# Editing a minibinder against a putative acetyltransferase

The target was a putative acetyltransferase from Aurantimonadaceae.

Target sequence: MTSSKSERHEIGVRAAEPSDLDALADIMNGHDYRFGTMRLPHESREAARSRLFERPGQTSLVAEIESEIVGLASLVRLSDRRAHVGLIGMGVRDGWSGRGVGTALLSELIDLADNWLGLVRLELDVYADNGPGIALYRKFGFRDEGVRPAAAIRDGAYADMLMMGRLRPPSPLPGDGIVDP

Starting binder sequence: SEEAIEEYEDILEDLEELYEEYKEKKERPLELARQYYKRQMEEADEDDEEERERLKRRFERRARIIRNWYEDQIESIDEFREEVEEKLEEEKRQ

Computed backbone of the complex, before any changes:
Amino acid sequence: MTSSKSERHEIGVRAAEPSDLDALADIMNGHDYRFGTMRLPHESREAARSRLFERPGQTSLVAEIESEIVGLASLVRLSDRRAHVGLIGMGVRDGWSGRGVGTALLSELIDLADNWLGLVRLELDVYADNGPGIALYRKFGFRDEGVRPAAAIRDGAYADMLMMGRLRPPSPLPGDGIVDP
Amino acid sequence: SEEAIEEYEDILEDLEELYEEYKEKKERPLELARQYYKRQMEEADEDDEEERERLKRRFERRARIIRNWYEDQIESIDEFREEVEEKLEEEKRQ
């Protein structure tokens, strides 16, 4: 029973692999993870596989501490007239909050988006009462873009969702596609 | 509750760190932009006043875009900090 928010563990981030499926399904079925995301109770292994690995334009990352998977994040690239946009989702394993896991995952997704995929805009939805999540996203440049009242049902009550967006920081060089008339 | 108070205080600490980080972060891209346009100016024909003026305007616009982006982030952080401070005060009154 050690509670230490100041204790820092080495956090590794890597691509999610199909062999991770059992661990990831267990994480996604955790109470706190479900409460903070849009996951349904009792999702099957097959539903998890489809969500994690089979969507076009998807990158899924996992965070590990001492070889244990403690968090999951995904980036889904949109298409056609929205091909410059990515949608982000993430969650941390029950019992592992407050240890820098979200920061590590989001940092790697931002780097991927900005420096390897060339995305201009990232979007996400977060429960409006999730102060820690909102603070994390604002740390990485996400801004509030509006509240959707009663946008989800959560444990029998309607919950508001905050929409957040991030524009890639402007390049010092011309030709980055961001506001240079 | 004491747990909620601690959570809000942790958020405020993170926001203060982020505020200072953004105040400093803008300097690197501004310096890189300055160096880029300085090189363009050195390569320009000294007698082509129109080209030299265009380069100056482009630099000034790029610098303004960079500064505005970072200032917008700082303003967003301040707005959120005020919300969290209000919630913290409400929690302490309970």

The structures and binding effects described here were all computed, and only experiments could confirm them.

Mutant 1. The starting design served as the first template, the best design so far on which edits were made. It received L18D and A33P in helix 1 and Q73D in helix 2. The old residues had no assignable contacts, because the starting binder could not be placed reliably on the target. Computed binding went down, and the edits were dropped. The mutant had no reliable placement either. Proline breaks helical hydrogen bonding and aspartate is a poor helix former, so the helices may have suffered, although no single edit could be blamed.

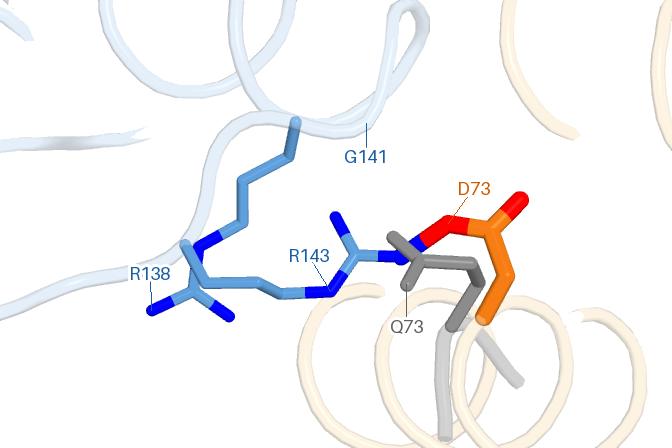
The Q73D edit is shown with target Arg138, Gly141 and Arg143, with the old side chain in gray, the new one in orange and target residues in blue. Here and below, any dashes link polar atoms that lie close in one sampled model; the text goes by what most predictions agree on, which may be fewer bonds.

Mutant 2. E7Q and A33V in helix 1 were combined with Q73N in helix 2, again at positions whose contacts were unknown. Predicted binding stayed about the same, and the template was kept. Removing a charge, enlarging a small nonpolar side chain and shortening an amide had together left the binder's position on the target unresolved.

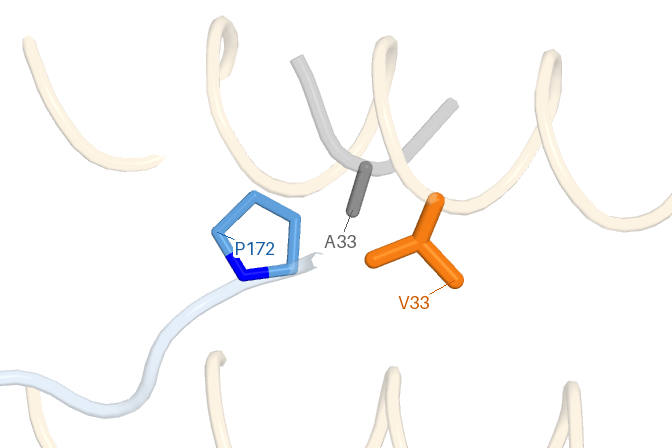
The A33V edit is shown with target Pro172.

Mutant 3. Y22H exchanged a helix 1 tyrosine, which had no established partner, for a smaller aromatic residue. The calculation neither favored nor disfavored the edit, and it was not retained. His22 made no consistent contact with the target, which fitted the lack of an effect.

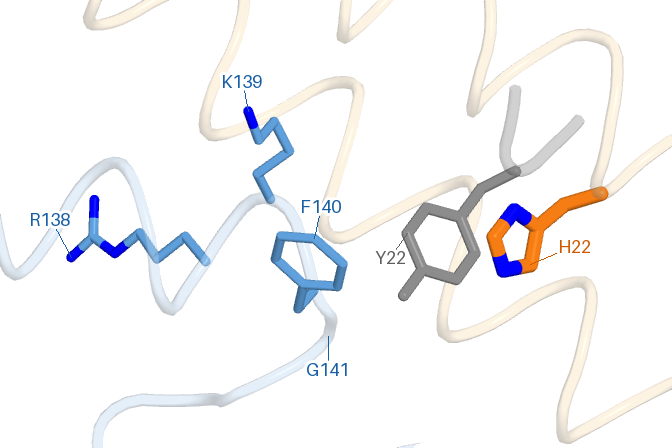
The Y22H edit is shown with target Arg138, Lys139, Phe140 and Gly141.

Mutant 4. L32I replaced a helix 1 leucine, whose contacts were also undefined, with its isomer. The modelled interaction got stronger, and this mutant became the template. The binder now had a defined position, with Ile32 resting against target Pro172 and Leu173 in a loop near the target's C terminus. Both offer nonpolar surfaces suited to a hydrocarbon side chain. Isoleucine is about as hydrophobic as leucine but branches closer to the backbone, so the gain probably came from shape.

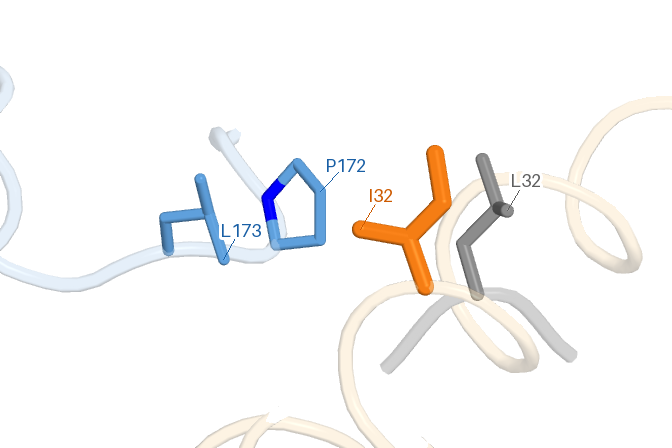
The L32I edit is shown with target Pro172 and Leu173.

Mutant 5. E7K reversed the charge of a helix 1 residue that lay against target Pro132, and S76N enlarged a helix 2 residue that met target Arg143. Computed binding held level, so neither edit was kept. Lys7 had no lasting partner, while Asn76 only brushed target Arg138, Gly141, Phe142 and Arg143. Elsewhere, binder Arg61 reached target Asp180, and binder Arg62 moved its salt bridge from target Asp180 to Asp176 and gained a hydrogen bond to the backbone of target Ser171. These gains and losses may have cancelled.

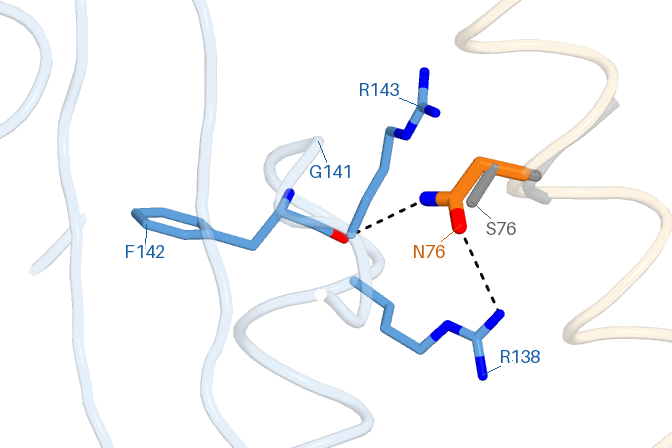
The S76N edit is shown with target Arg138, Gly141, Phe142 and Arg143.

Mutant 6. L18K altered a helix 1 leucine that leaned on target Lys139, and E83Q neutralized a helix 2 glutamate that formed a salt bridge with target Arg138. The result was an equivalent predicted binder, and the template stood. Lys18 lay against target Lys139 and Phe140, whereas Gln83 only grazed Arg138. Binder Arg62 again picked up the target's Ser171 backbone and Asp176. Lysine's long hydrocarbon stem may have stood in for leucine, and the lost salt bridge was apparently either dispensable or compensated.

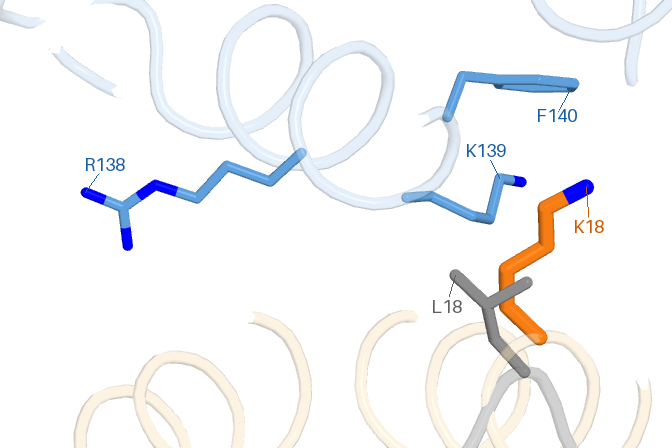
The L18K edit is shown with target Arg138, Lys139 and Phe140.

Mutant 7. R61Y, R62P and S76Q all fell in helix 2. In the template, Arg61 touched target Pro181, Arg62 lay against target Pro172 and paired with Asp180, and Ser76 met target Arg143. The combination was predicted to impair binding and was discarded. The binder could no longer be positioned with confidence. R62P was a plausible cause, since it removed a charged contact and put proline inside a helix, but its effect was not separated from those of the other edits.

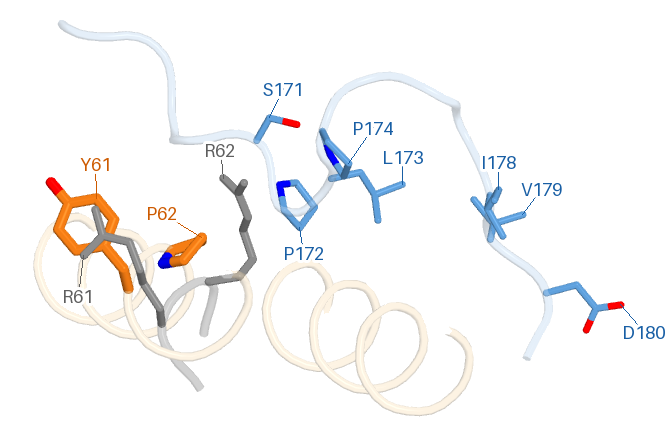
The R62P and R61Y edits are shown with target Ser171, Pro172, Leu173, Pro174, Ile178, Val179 and Asp180.

Mutant 8. Q73L put a nonpolar side chain in place of a helix 2 glutamine that skimmed target Gly141. The modelled interaction was essentially unchanged, and the edit was left behind. Leu73 made only glancing contact with target Arg138, Lys139 and Gly141, while binder Arg62 gained the hydrogen bond to the target's Ser171 backbone. A hydrophobic side chain generally helps when it is buried, and this one probably buried too little.

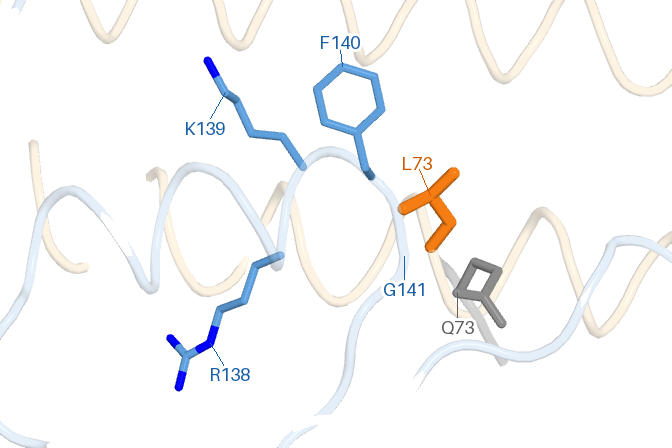
The Q73L edit is shown with target Arg138, Lys139, Phe140 and Gly141.

Mutant 9. Y36E in helix 1 came with R62K and F80Q in helix 2. Tyr36 had covered target Leu173 and Pro174, Arg62 had engaged target Pro172 and Asp180, and Phe80 had rested on target Ala135 and Arg138. This mutant was a poorer predicted binder and was set aside. No dependable arrangement of the complex emerged. Replacing aromatic rings with polar side chains probably removed useful packing at separate target patches, although the change from arginine to lysine could also have contributed.

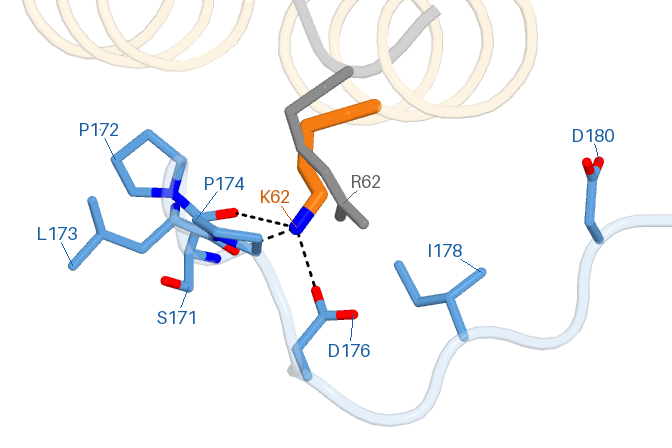
The R62K edit is shown with target Ser171, Pro172, Leu173, Pro174, Asp176, Ile178 and Asp180.

Mutant 10. Y22H was made again, now on the template carrying Ile32, where Tyr22 lightly touched target Lys139 and Phe140. Computed binding showed no clear change, and the tyrosine stayed. His22 found no regular partner, though binder Arg62 once more bonded to the backbone of target Ser171. With such marginal contacts, the tyrosine seemingly had little to lose.

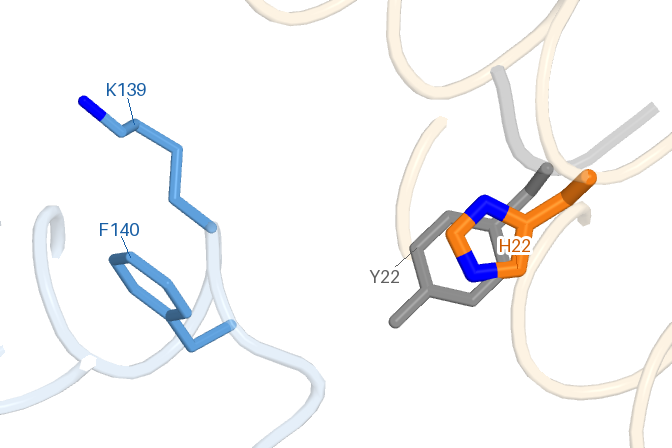
The Y22H edit is shown with target Lys139 and Phe140.

Mutant 11. L18G removed the helix 1 side chain that leaned on target Lys139. The calculation favored the edit, and it entered the template. Gly18 scarcely reached Lys139, but binder Tyr22 now formed a hydrogen bond to that residue's backbone. Binder Ile11 also settled onto target Pro132 and binder Arg62 bonded to the target's Ser171 backbone, while the salt bridge between binder Glu83 and target Arg138 was lost. Glycine usually destabilizes a helix, but removing bulk here may have let neighboring residues fit better. The aspartate and lysine tried earlier, each alongside other edits, would have cleared less room and added a charge.

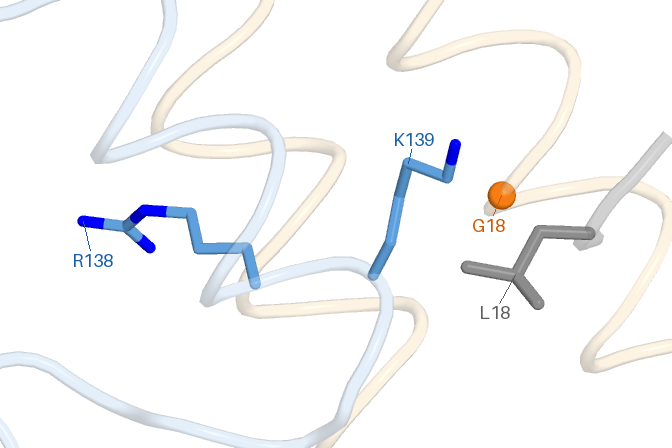
The L18G edit is shown with target Arg138 and Lys139.

Mutant 12. D14I and K25E in helix 1 were joined by Q73A in helix 2. Asp14 had been in faint contact with target Lys139, Lys25 had no consistent partner, and Gln73 had skimmed target Gly141 and Arg143. Computed binding went up, and all three edits were carried forward. Ile14 nestled against target Ala135 and Lys139, while Glu25 and Ala73 made no persistent contacts. Packing against the alanine's methyl group and the lysine's hydrocarbon stem was the most visible explanation. Longer-range charge effects from Glu25 or alanine's preference for helices could also have helped, since no edit was tested alone.

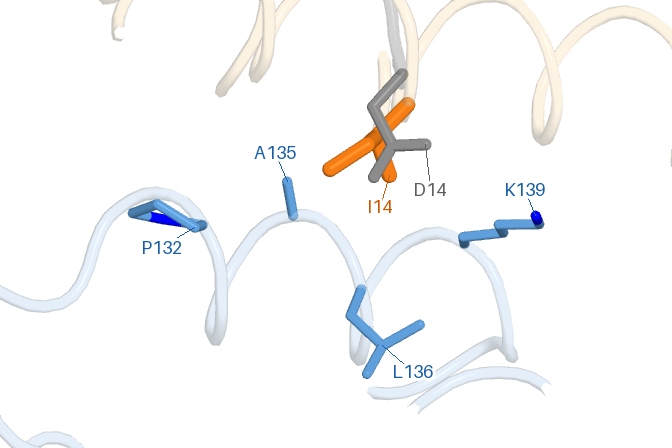
The D14I edit is shown with target Pro132, Ala135, Leu136 and Lys139.

Mutant 13. R57M removed a positive charge from a helix 2 position with no regular target contact. The predicted effect on binding was negligible, so the template remained. Met57 did not engage the target either, which probably explained the result. A new contact between binder Phe80 and target Gly131 brought no evident benefit.

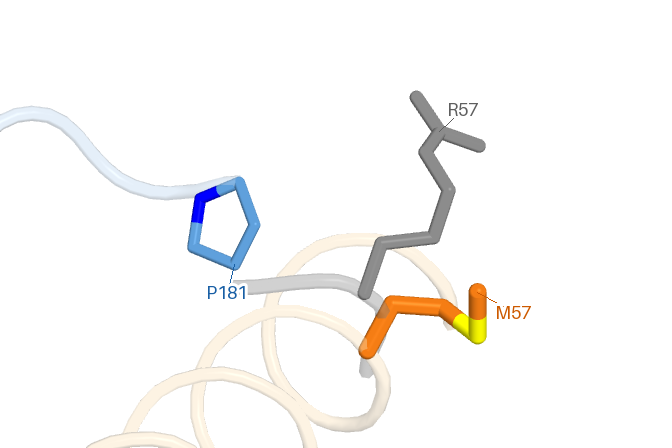
The R57M edit is shown with target Pro181.

Mutant 14. D10L and Y22H were made together in helix 1. Asp10 had no stable partner, whereas Tyr22 by now lay against target Lys139 and formed hydrogen bonds to the backbones of target Lys139 and Gly141. The pair was predicted to improve binding, giving a new template. Leu10 sat against target Gly98 and Pro132, His22 retained only the bond to the Lys139 backbone, and binder Glu17 gained contact with that same lysine. Leu10 plausibly helped by extending the nonpolar face formed by binder Ile11 and Ile14. Y22H alone had been neutral twice, but on templates that still had Leu18, so a contribution from histidine could not be excluded.

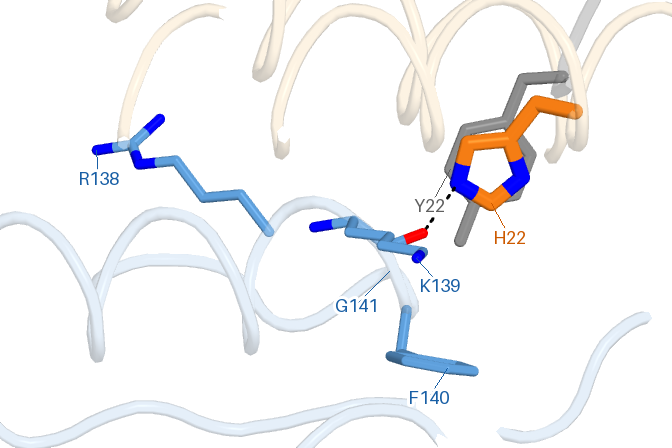
The Y22H edit is shown with target Arg138, Lys139, Phe140 and Gly141.

Mutant 15. I65R placed a positive charge at a helix 2 position where isoleucine touched target Pro170 and Asp180. The modelled interaction was about as strong as before, and the edit was not adopted. Arg65 kept the contact with Pro170 and formed a salt bridge with Asp180. Pairing charges means giving up some contact with water and restraining flexible side chains, and those costs may have offset the attraction.

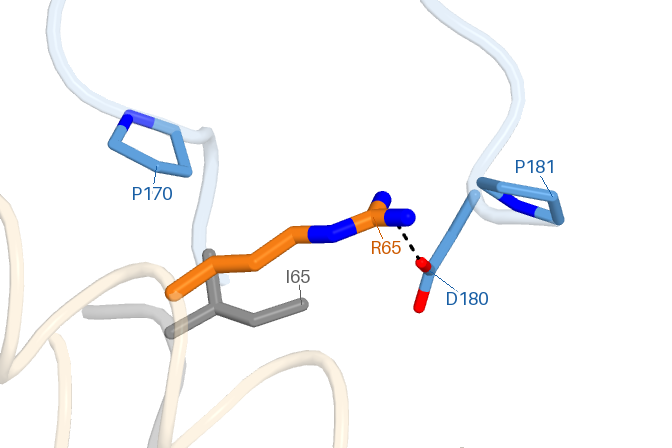
The I65R edit is shown with target Pro170, Asp180 and Pro181.

The best design overall was mutant 14, which carried D10L, D14I, L18G, Y22H, K25E, L32I and Q73A. It was a far better predicted binder than the starting design, and its interface was modelled with confidence.

Final binder sequence: SEEAIEEYELILEILEEGYEEHKEEKERPLEIARQYYKRQMEEADEDDEEERERLKRRFERRARIIRNWYEDAIESIDEFREEVEEKLEEEKRQ

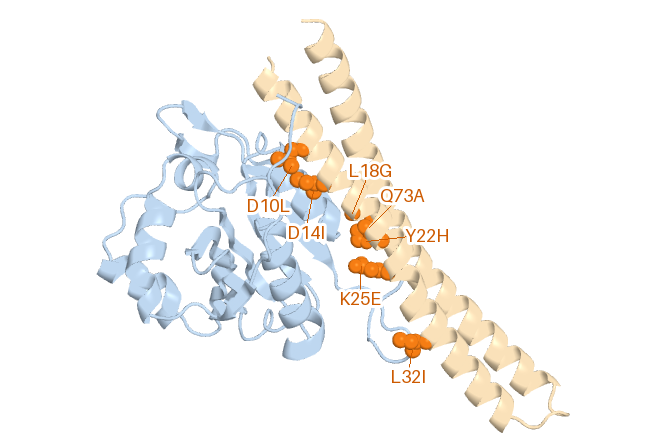
The whole final complex is shown with the target in pale blue, the binder in pale orange and the side chains that differ from the start as orange spheres.

Taken together, the predictions favored a binder that brought nonpolar side chains to two target patches. The first was the target helix running from Gly131 to Phe140. Binder Leu10, Ile11, Ile14 and Leu15 formed an aliphatic face around target Pro132 and Ala135, while binder Phe80 lay against target Ile134, Ala135 and Arg138, and binder Ile77 also met that arginine. Polar residues completed the patch: binder Glu17 and Glu21 formed salt bridges with target Lys139, His22 bonded to its backbone, and binder Ser76 formed hydrogen bonds with target Arg138. At binder position 18 the calculation preferred glycine to leucine, probably for the room it left.

The second patch was the target's proline-rich loop from Pro169 to Pro174. Here isoleucine was favored over leucine at binder position 32, with binder Pro29, Ala33, Ile65 and Ile66 providing further nonpolar contact. The aromatic ring of binder Tyr36 covered target Leu173 and Pro174, and binder Trp69 covered target Pro169 and Pro170 while bonding to the backbone of target Leu167. At binder position 62, a long, positively charged arginine reached target Ser171, Pro172 and Asp176.

The predictions disfavored combinations that put proline into the body of a binder helix or replaced Tyr36 and Phe80 with polar residues. They gave no reward for an added salt bridge at binder position 65, or for hydrophobic side chains at positions 57 and 73, which found little or nothing to cover. What they favored was nonpolar side chains shaped to fit both patches, supported by hydrogen bonds to the target's backbone.